The target was the opioid growth factor receptor (OGFr) conserved domain-containing protein from Cyanobacteriota, of which the sequence below may be a single domain.

Target sequence: MNALLSFYRGESANPEGRKLEDIWIWQRDRLENVHNYIQWLFPLPEPSRFNATAPLLDEAVIQAFLSNKELRKRLFRSFKLMLDFYGLQCVTSKELGVQISKAANFTSRKPFWLRPMNHNHLRITRILRSLTLLGLSAYSKAFLTCLQELYQEDPKAIDPKTMEFWTKAV

The starting design, the first baseline, was an 82-residue minibinder with four helices joined by loops.

Starting binder sequence: MKSIYKYLSKFEKKNVKKALKVQKKKGHKAAGKALFEYLMGDDDYPYTDKDEEKKAKKIAKAFKKAEKKGDDSIIYNKVFSN

The two are predicted to dock like this:
């Protein structure tokens, strides 16, 4: 699909008139309350019942991301946006590789998403799976490890079935 | 309203209001099922029918208690916090 590649290259807007780089500077309230952008940031091969215009990830697009580090860098930029939205951060070191941990703002961000019946748990499933498919599996695994640690700290905030979905997505 | 309410999104508040309309027309069990589907329906990793029923039943109890006490904040606190 040329539309998804064109969007991720910053060459075109999505059907809602939104360019990738414009979404990267959205404020948190907009990221929370708009629900038809996440499928463009983290595409999947399956149709969405919740966004009929969602792009579909096909094998050609997957291969383009796997062979093109600039597309993966832009996907990572989208991932950093969502990590900051959740109050998390990504740190890379030689000894530990990619790790995801609480950022300085985690305490203020936690109550917006890390609690029961929160739609962001569905977004996280999509993020984990899209990262795995598109050549950022190390980041997807690190995110899952972080989520597992948060679950251990506050098991009532995350449904055990949600943890199962997140685990399967990686 | 209690402290959890200030952290709820417009999406969450809107869907509780939709489920309250379902409660008036079809009762608390239907409201519980509706709210679960509004919030947690997922194309990629659907809950099984048993998982959905268990979660919907818990939500339904919150709607029943809120109606009995005349206090909708019970729904927000029971559904969105522990």
């Amino acid at each position: 699909m040329n539309a998804l590649l064109s969007f991720y290259r910053g060459e075109s807007a999505n059907p809602e008139g939104r360019k990738l780089e414009d979404i990267w500077i959205w404020q948190r309230d907009r990221l929370e309350n708009v629900h038809n952008y996440i499928q463009w940031l983290f595409p999947l091969p399956e149709p969405s019942r919740f966004n009929a215009t969602a792009p579909l990830l096909d094998e050609a697009v997957i291969q383009a991301f796997l062979s093109n580090k600039e597309l993966r860098k832009r996907l990572f930029r989208s991932f950093k946006l969502m990590l900051d939205f959740y109050g998390l951060q990504c740190v890379t070191s030689k000894e530990l590789g990619v790790q995801i941990s609480k950022a300085a703002n985690f305490t203020s961000r936690k109550p917006f998403w890390l609690r029961p019946m929160n739609h962001n748990h569905l977004r996280i499933t999509r993020i984990l799976r899209s990262l795995t498919l598109l050549g950022l599996s190390a980041y997807s695994k690190a995110f899952l490890t972080c989520l597992q640690e948060l679950y251990q700290e506050d098991p009532k905030a995350i449904d055990p079935k949600t943890m199962e979905f997140w685990t399967k997505a990686v | 309203m209690k402290s959890i309410y200030k952290y709820l999104s417009k999406f969450e508040k809107k869907n509780v209001k939709k489920a309250l309309k379902v409660q008036k027309k079809k009762g608390h069990k239907a409201a519980g099922k509706a709210l679960f589907e509004y919030l947690m329906g997922d194309d990629d990793y659907p809950y099984t029918d048993k998982d959905e029923e268990k979660k919907a039943k818990k939500i339904a109890k919150a709607f029943k208690k809120a109606e009995k006490k005349g206090d909708d904040s019970i729904i927000y606190n029971k559904v969105f916090s522990n």

In its modelled pose, the binder's first loop and first helix lay along the target's Glu32, Asn33 and His35 and reached Arg115. Binder residues Phe36, Leu39 and Met40 on helix 2, with Val79 and Phe80 on helix 4, surrounded the target's Met117. The loop between helices 2 and 3 ran over Ser48, Arg49 and Leu122 toward Phe165, and helix 3 placed charged side chains near the target's Asp159 and Lys161. All structures and outcomes here were computed, and no experiment has yet checked any of them.

The first variant had phenylalanine in place of Met40, a helix 2 residue that touched the target's Met117 and Leu122. The swap was predicted to make the binder bind the target worse, so the baseline stayed as it was. Phe40 still met both target residues, but Phe36 lost Met117 and Asp42 lost Leu122. A stiff ring probably fitted this crowded spot less well than methionine's flexible chain.

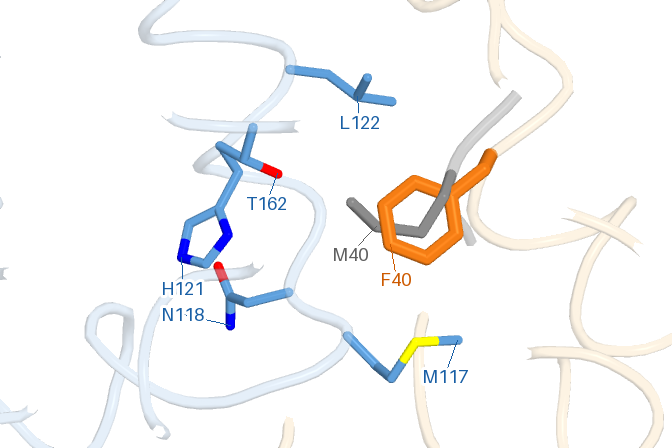
Phenylalanine (orange) in place of Met40 (gray), with the target's Met117, Asn118, His121, Leu122 and Thr162 in blue. Only one of the repeated predictions is pictured each time, with dashes for its possible hydrogen bonds; only those that persist from model to model count as bonds in the text.

The next variant combined three swaps: lysine in place of Glu37, glycine in place of Asp42, and methionine in place of Phe80. Glu37 had only brushed the target's Arg49, Asp42 had rested on Leu122, and Phe80 had covered Met117. This variant would probably bind the target far worse, and it was set aside. Lys37 had no lasting contact, Gly42 made only marginal ones, and Met80 moved to Arg115. Loss of the aromatic cover on Met117 may have contributed, but the three effects cannot be separated.

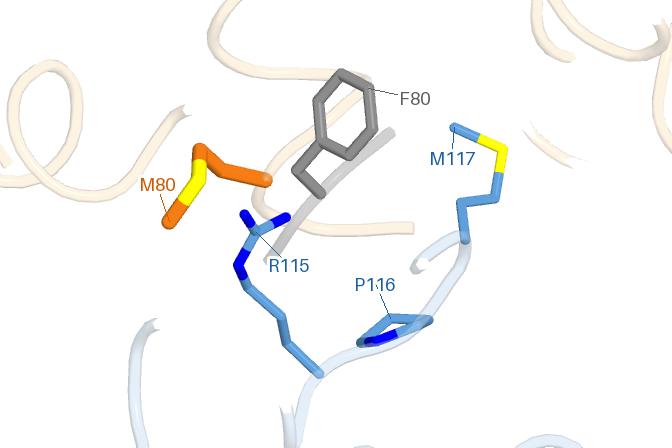
Methionine in place of Phe80, with the target's Arg115, Pro116 and Met117.

Tyrosine in place of Phe80 then tested the same helix 4 position alone; the phenylalanine had lain against the target's Met117. Given this swap, the model expected diminished binding, and the baseline was kept. Tyr80 still touched Met117, while Asp42 and Asp43 in the loop exchanged several contacts. The likeliest cost was a polar hydroxyl added to a mainly nonpolar contact.

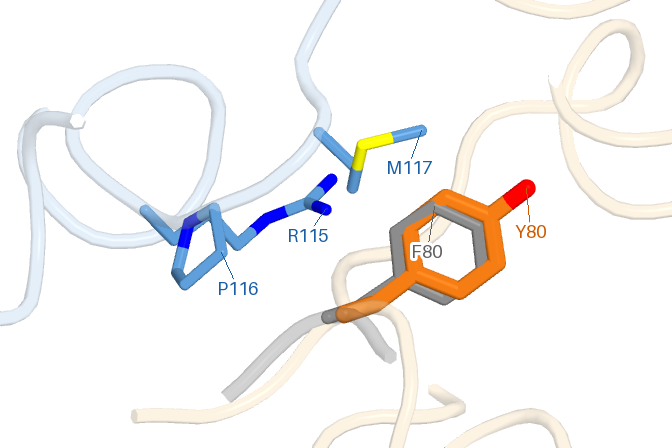
Tyrosine in place of Phe80, beside the target's Arg115, Pro116 and Met117.

Aspartate in place of Phe80 put a charge where the ring had covered Met117. Once assessed, this binder was predicted to fall far short of the baseline, which remained unchanged. The model gave no pose reliable enough to read contacts from. A small, charged side chain is a poor substitute for an aromatic ring against methionine, which probably explains the result.

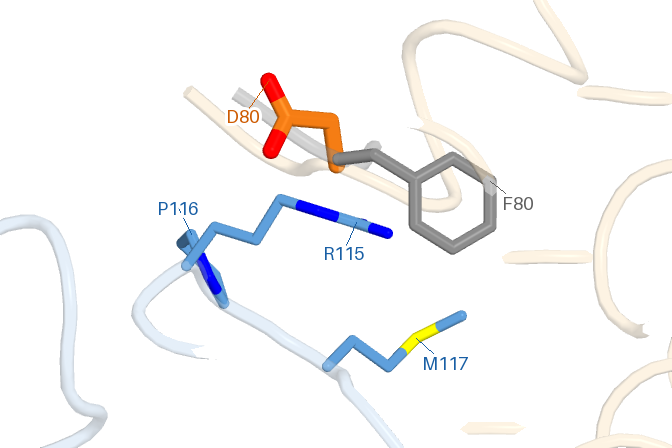
Aspartate in place of Phe80, near the target's Arg115, Pro116 and Met117.

Alanine in place of Tyr47 changed the loop before helix 3. The tyrosine had touched the target's Lys161 and Phe165 and hydrogen-bonded to Thr162. The swap was predicted to make the binder bind worse, and it was not adopted. Ala47 reached nothing on the target, and Asp42 and Asp43 each lost a contact nearby. The missing aromatic surface and hydrogen bond together offer a simple explanation.

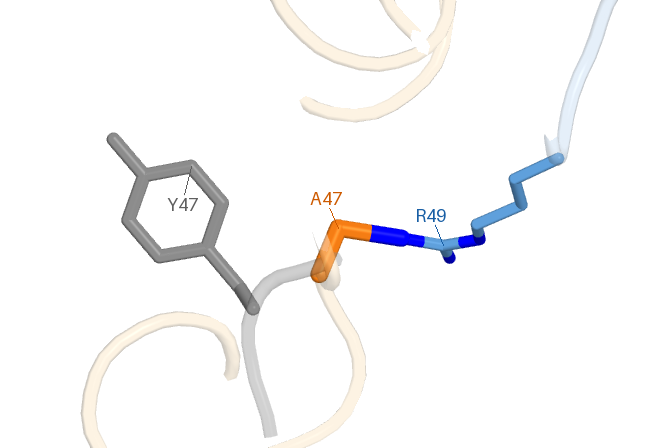
Alanine in place of Tyr47, with the target's Arg49 drawn.

Threonine in place of Phe36 altered helix 2, where the phenylalanine had pressed against Met117. The variant would probably bind the target worse, so the baseline stood. Thr36 had no steady contact, and both Leu39 and Met40 also came away from Met117. Threonine is smaller and more polar, and it probably left this nonpolar cluster underfilled.

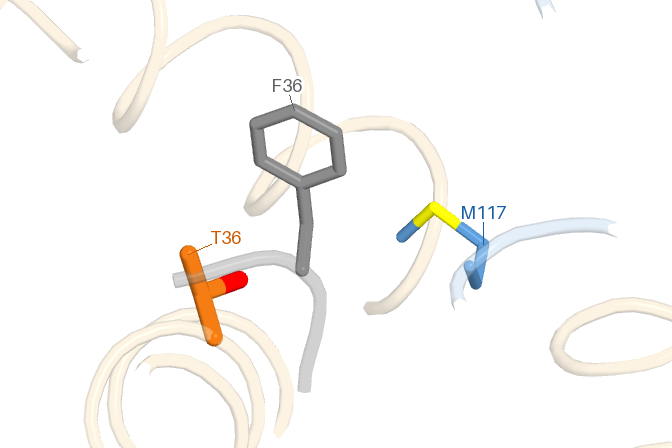
Threonine in place of Phe36, with the target's Met117.

Alanine in place of Asp51 removed a helix 3 side chain that had formed a salt bridge with the target's Lys161. Given this swap, the model expected essentially unaltered binding, and the baseline was not replaced. Ala51 made no steady contact. The salt bridge therefore seemed to add little in this background, perhaps because it lay in a solvent-exposed place.

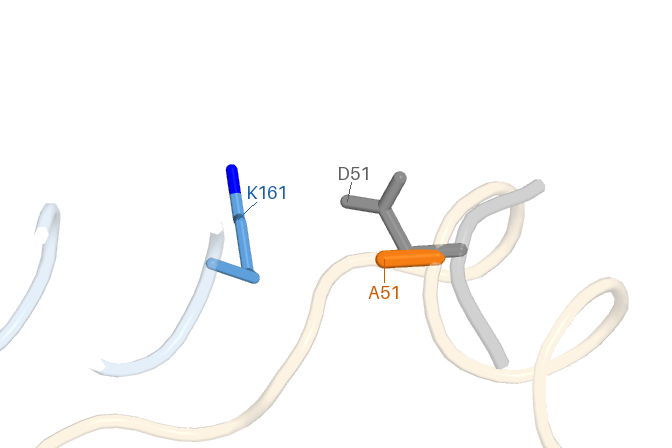
Alanine in place of Asp51, with the target's Lys161.

Another triple variant carried glutamine in place of Glu12, isoleucine in place of Phe36, and tryptophan in place of Pro46. Glu12 had paired with Arg115 and hydrogen-bonded to Asn118, Phe36 had covered Met117, and Pro46 had only grazed Phe165. The assessed binder was predicted to perform far worse than the baseline and was dropped. Its pose was too uncertain to show new contacts. Losing the negative charge opposite Arg115 may have hurt, but no single swap can be blamed.

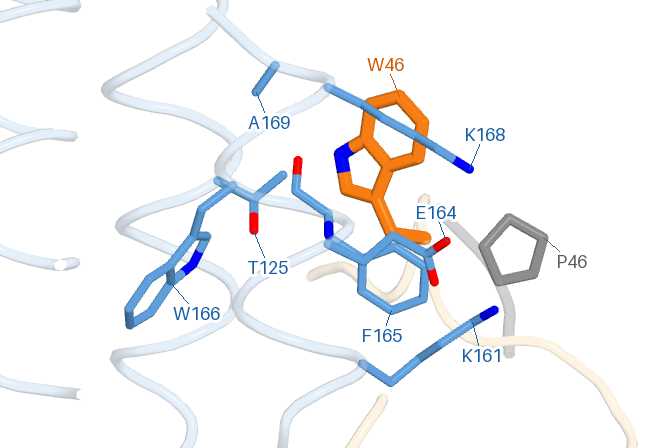
Tryptophan in place of Pro46, with the target's Thr125, Lys161, Glu164, Phe165, Trp166, Lys168 and Ala169.

Methionine in place of Tyr7 affected the binder's first loop. The tyrosine side chain had lain on the target's Pro111 and Phe112, while its backbone hydrogen-bonded to Arg115. The swap was predicted to make the binder bind worse, and the baseline held. Met7 kept all of these contacts, so the contact list alone does not explain the loss; the missing aromatic ring is the likeliest difference.

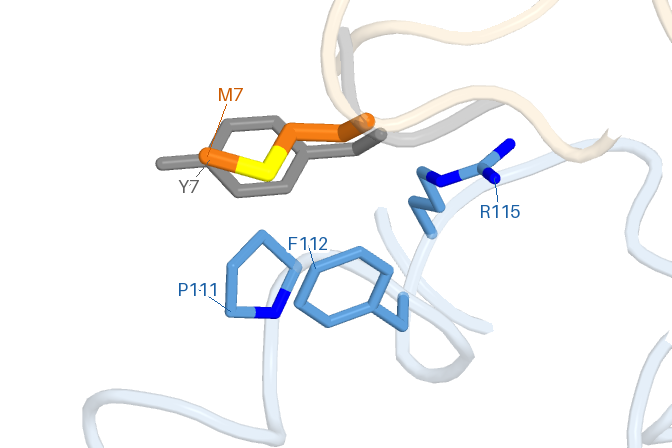
Methionine in place of Tyr7, with the target's Pro111, Phe112 and Arg115.

The following variant had proline in place of Asp42, glutamate in place of Asp51, and phenylalanine in place of Lys55. Asp42 had touched Leu122, Asp51 had paired with Lys161, and Lys55 had formed a salt bridge with Asp159. This variant would probably bind the target better, and it became the new baseline. Pro42 met His35, Glu51 kept the Lys161 pairing, and Phe55 lay against Asp159. Asp43 also gained a hydrogen bond to His119 and contact with Leu122. The extra nonpolar surface may have helped, though the three swaps were never tested apart.

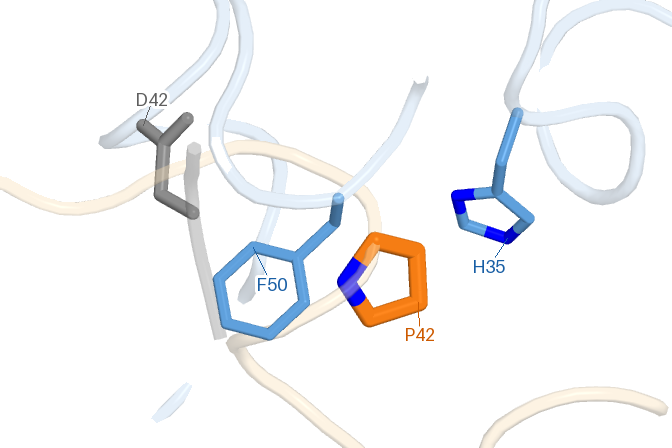
Proline in place of Asp42, with the target's His35 and Phe50.

Glutamate in place of Asp43 was built on that baseline. The aspartate had hydrogen-bonded to the target's His35 and His119, touched Leu122, and paired with Arg123. Given this swap, the model expected improved binding, and the variant was carried forward. Glu43 kept those interactions and added contact along Arg123. Its longer chain, with the same charge, probably reached this basic patch more fully.

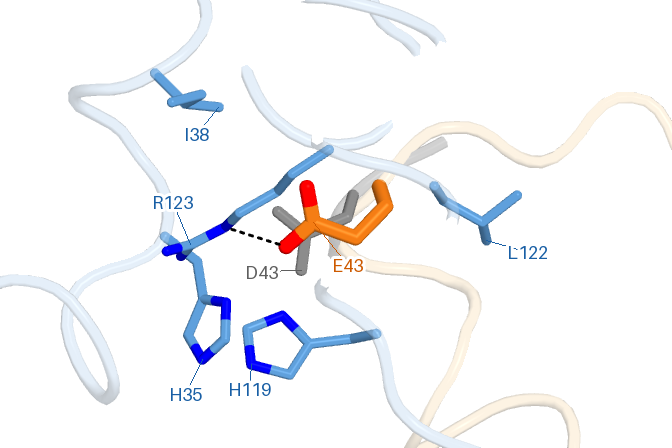
Glutamate in place of Asp43, with the target's His35, Ile38, His119, Leu122 and Arg123.

Lysine in place of Glu37 was next tried alone; in this baseline, the glutamate on helix 2 had no steady target contact. The assessed binder was predicted to outperform the baseline, and it took over that role. Lys37 also touched nothing lasting. Met40 moved from Met117 to Asn118 and His119, and Pro46 gained Leu122, but these shifts do not clearly explain the gain.

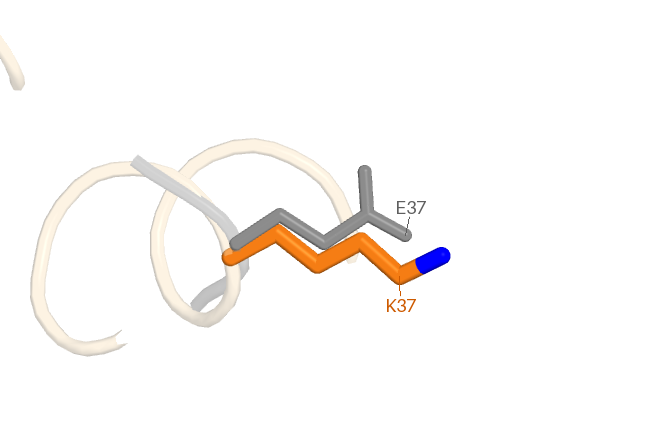
Lysine in place of Glu37, with no target residue close enough to be drawn.

Tyrosine in place of Phe36 returned to the helix 2 ring that covered Met117. The swap was predicted to make the binder bind far worse, and it was rejected. Tyr36 still touched Met117, but Asp44 lost its salt bridge with Arg126 and Pro46 lost Leu122. An extra hydroxyl in a nonpolar contact is the probable cause.

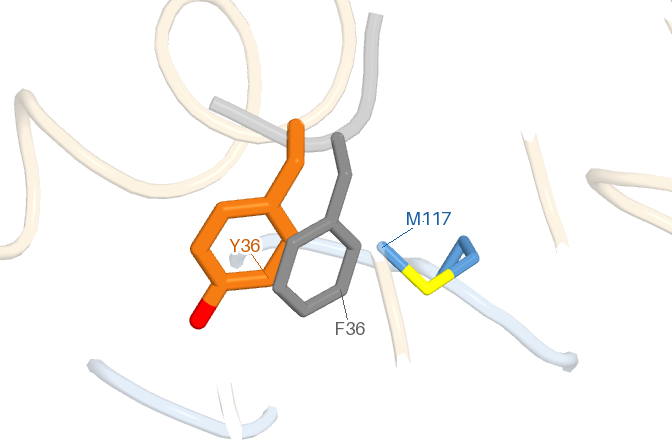
Tyrosine in place of Phe36, with the target's Met117.

Three swaps then came together: histidine in place of Phe11, leucine in place of Met40, and methionine in place of Glu43. Phe11 had touched His35 and His119, Met40 had met Asn118, His119 and Leu122, and Glu43 had bonded to both histidines and paired with Arg123. This variant would probably bind the target far worse, and the baseline was retained. His11 lost His119, Leu40 traded Asn118 for Met117, and Met43 kept only nonpolar contacts. Loss of the charge opposite Arg123 is a plausible contributor, not an isolated cause.

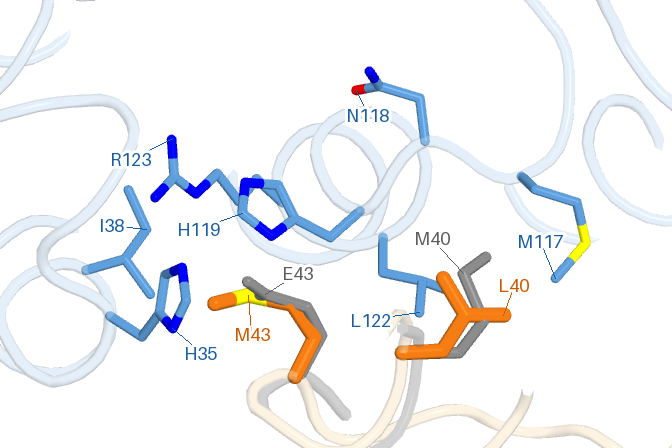
Methionine in place of Glu43 and leucine in place of Met40, with the target's His35, Ile38, Met117, Asn118, His119, Leu122 and Arg123.

Phenylalanine in place of Tyr7 removed only the hydroxyl from the ring that lay on Pro111 and Phe112. Given this swap, the model expected binding to be about the same, and the baseline was left in place. Phe7 reproduced every contact, including the backbone hydrogen bond to Arg115. The ring, not the hydroxyl, therefore seemed to matter here.

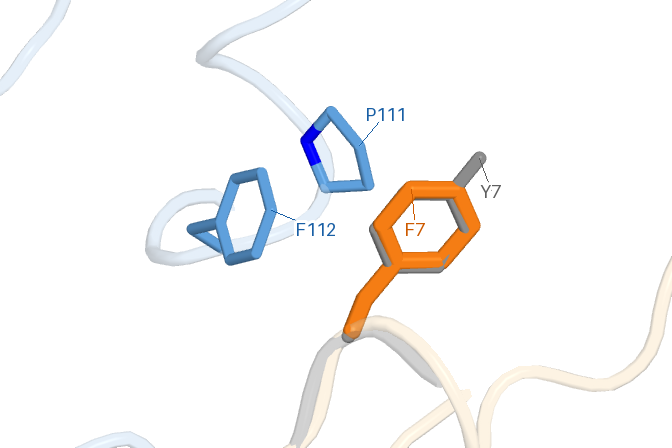
Phenylalanine in place of Tyr7, with the target's Pro111 and Phe112.

The last variant had alanine in place of Tyr47, serine in place of Phe55, and glutamate in place of Phe80. Tyr47 had touched Leu122 and Phe165, Phe55 had reached Met117 and Asp159, and Phe80 had covered Met117. The assessed binder was predicted to underperform the baseline by a wide margin and was not kept. No dependable pose emerged. Removing three aromatic rings at once probably stripped away much of the nonpolar contact, but their shares are unknown.

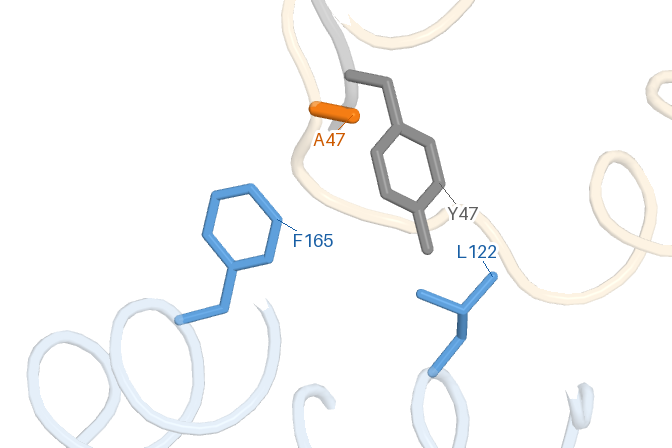
Alanine in place of Tyr47, with the target's Leu122 and Phe165.

The overall best was thus the design with Lys37, Pro42, Glu43, Glu51 and Phe55, predicted to bind far better than the starting design.

Final binder sequence: MKSIYKYLSKFEKKNVKKALKVQKKKGHKAAGKALFKYLMGPEDYPYTDKEEEKFAKKIAKAFKKAEKKGDDSIIYNKVFSN

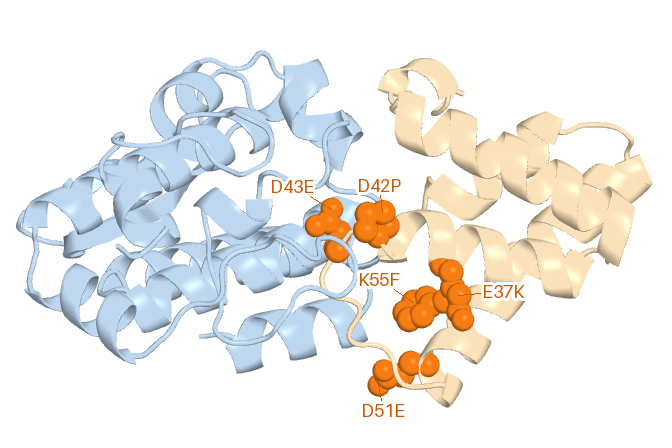
The whole final complex, with the target in pale blue, the binder in pale orange, and the side chains that differ from the start as orange spheres.

Taken together, the predictions favored a binder that surrounds the target's Met117 with nonpolar side chains. Phenylalanine was preferred at positions 36 and 80: even tyrosine was predicted to cost binding at both, and aspartate at 80 to cost much more. Methionine suited position 40 better than phenylalanine; leucine was tried there only alongside other swaps. Position 7 favored an aromatic ring over Pro111 and Phe112, with or without a hydroxyl, and position 47 favored tyrosine over alanine near Phe165.

Around His35, His119 and Arg123, the predictions favored an acidic side chain at position 43, with glutamate ahead of aspartate. Glu12, facing Arg115, is worth keeping, though its only replacement came in a group. Charge opposite Lys161 mattered less, since alanine at position 51 was about neutral in the starting design. Pro42 and Phe55 belonged to a favorable group, but their separate value remains open. Lys37 helped in the later background without an evident contact to explain it. The clearest things to avoid were polar or charged groups against Met117 and the loss of aromatic surface at positions 7 and 47.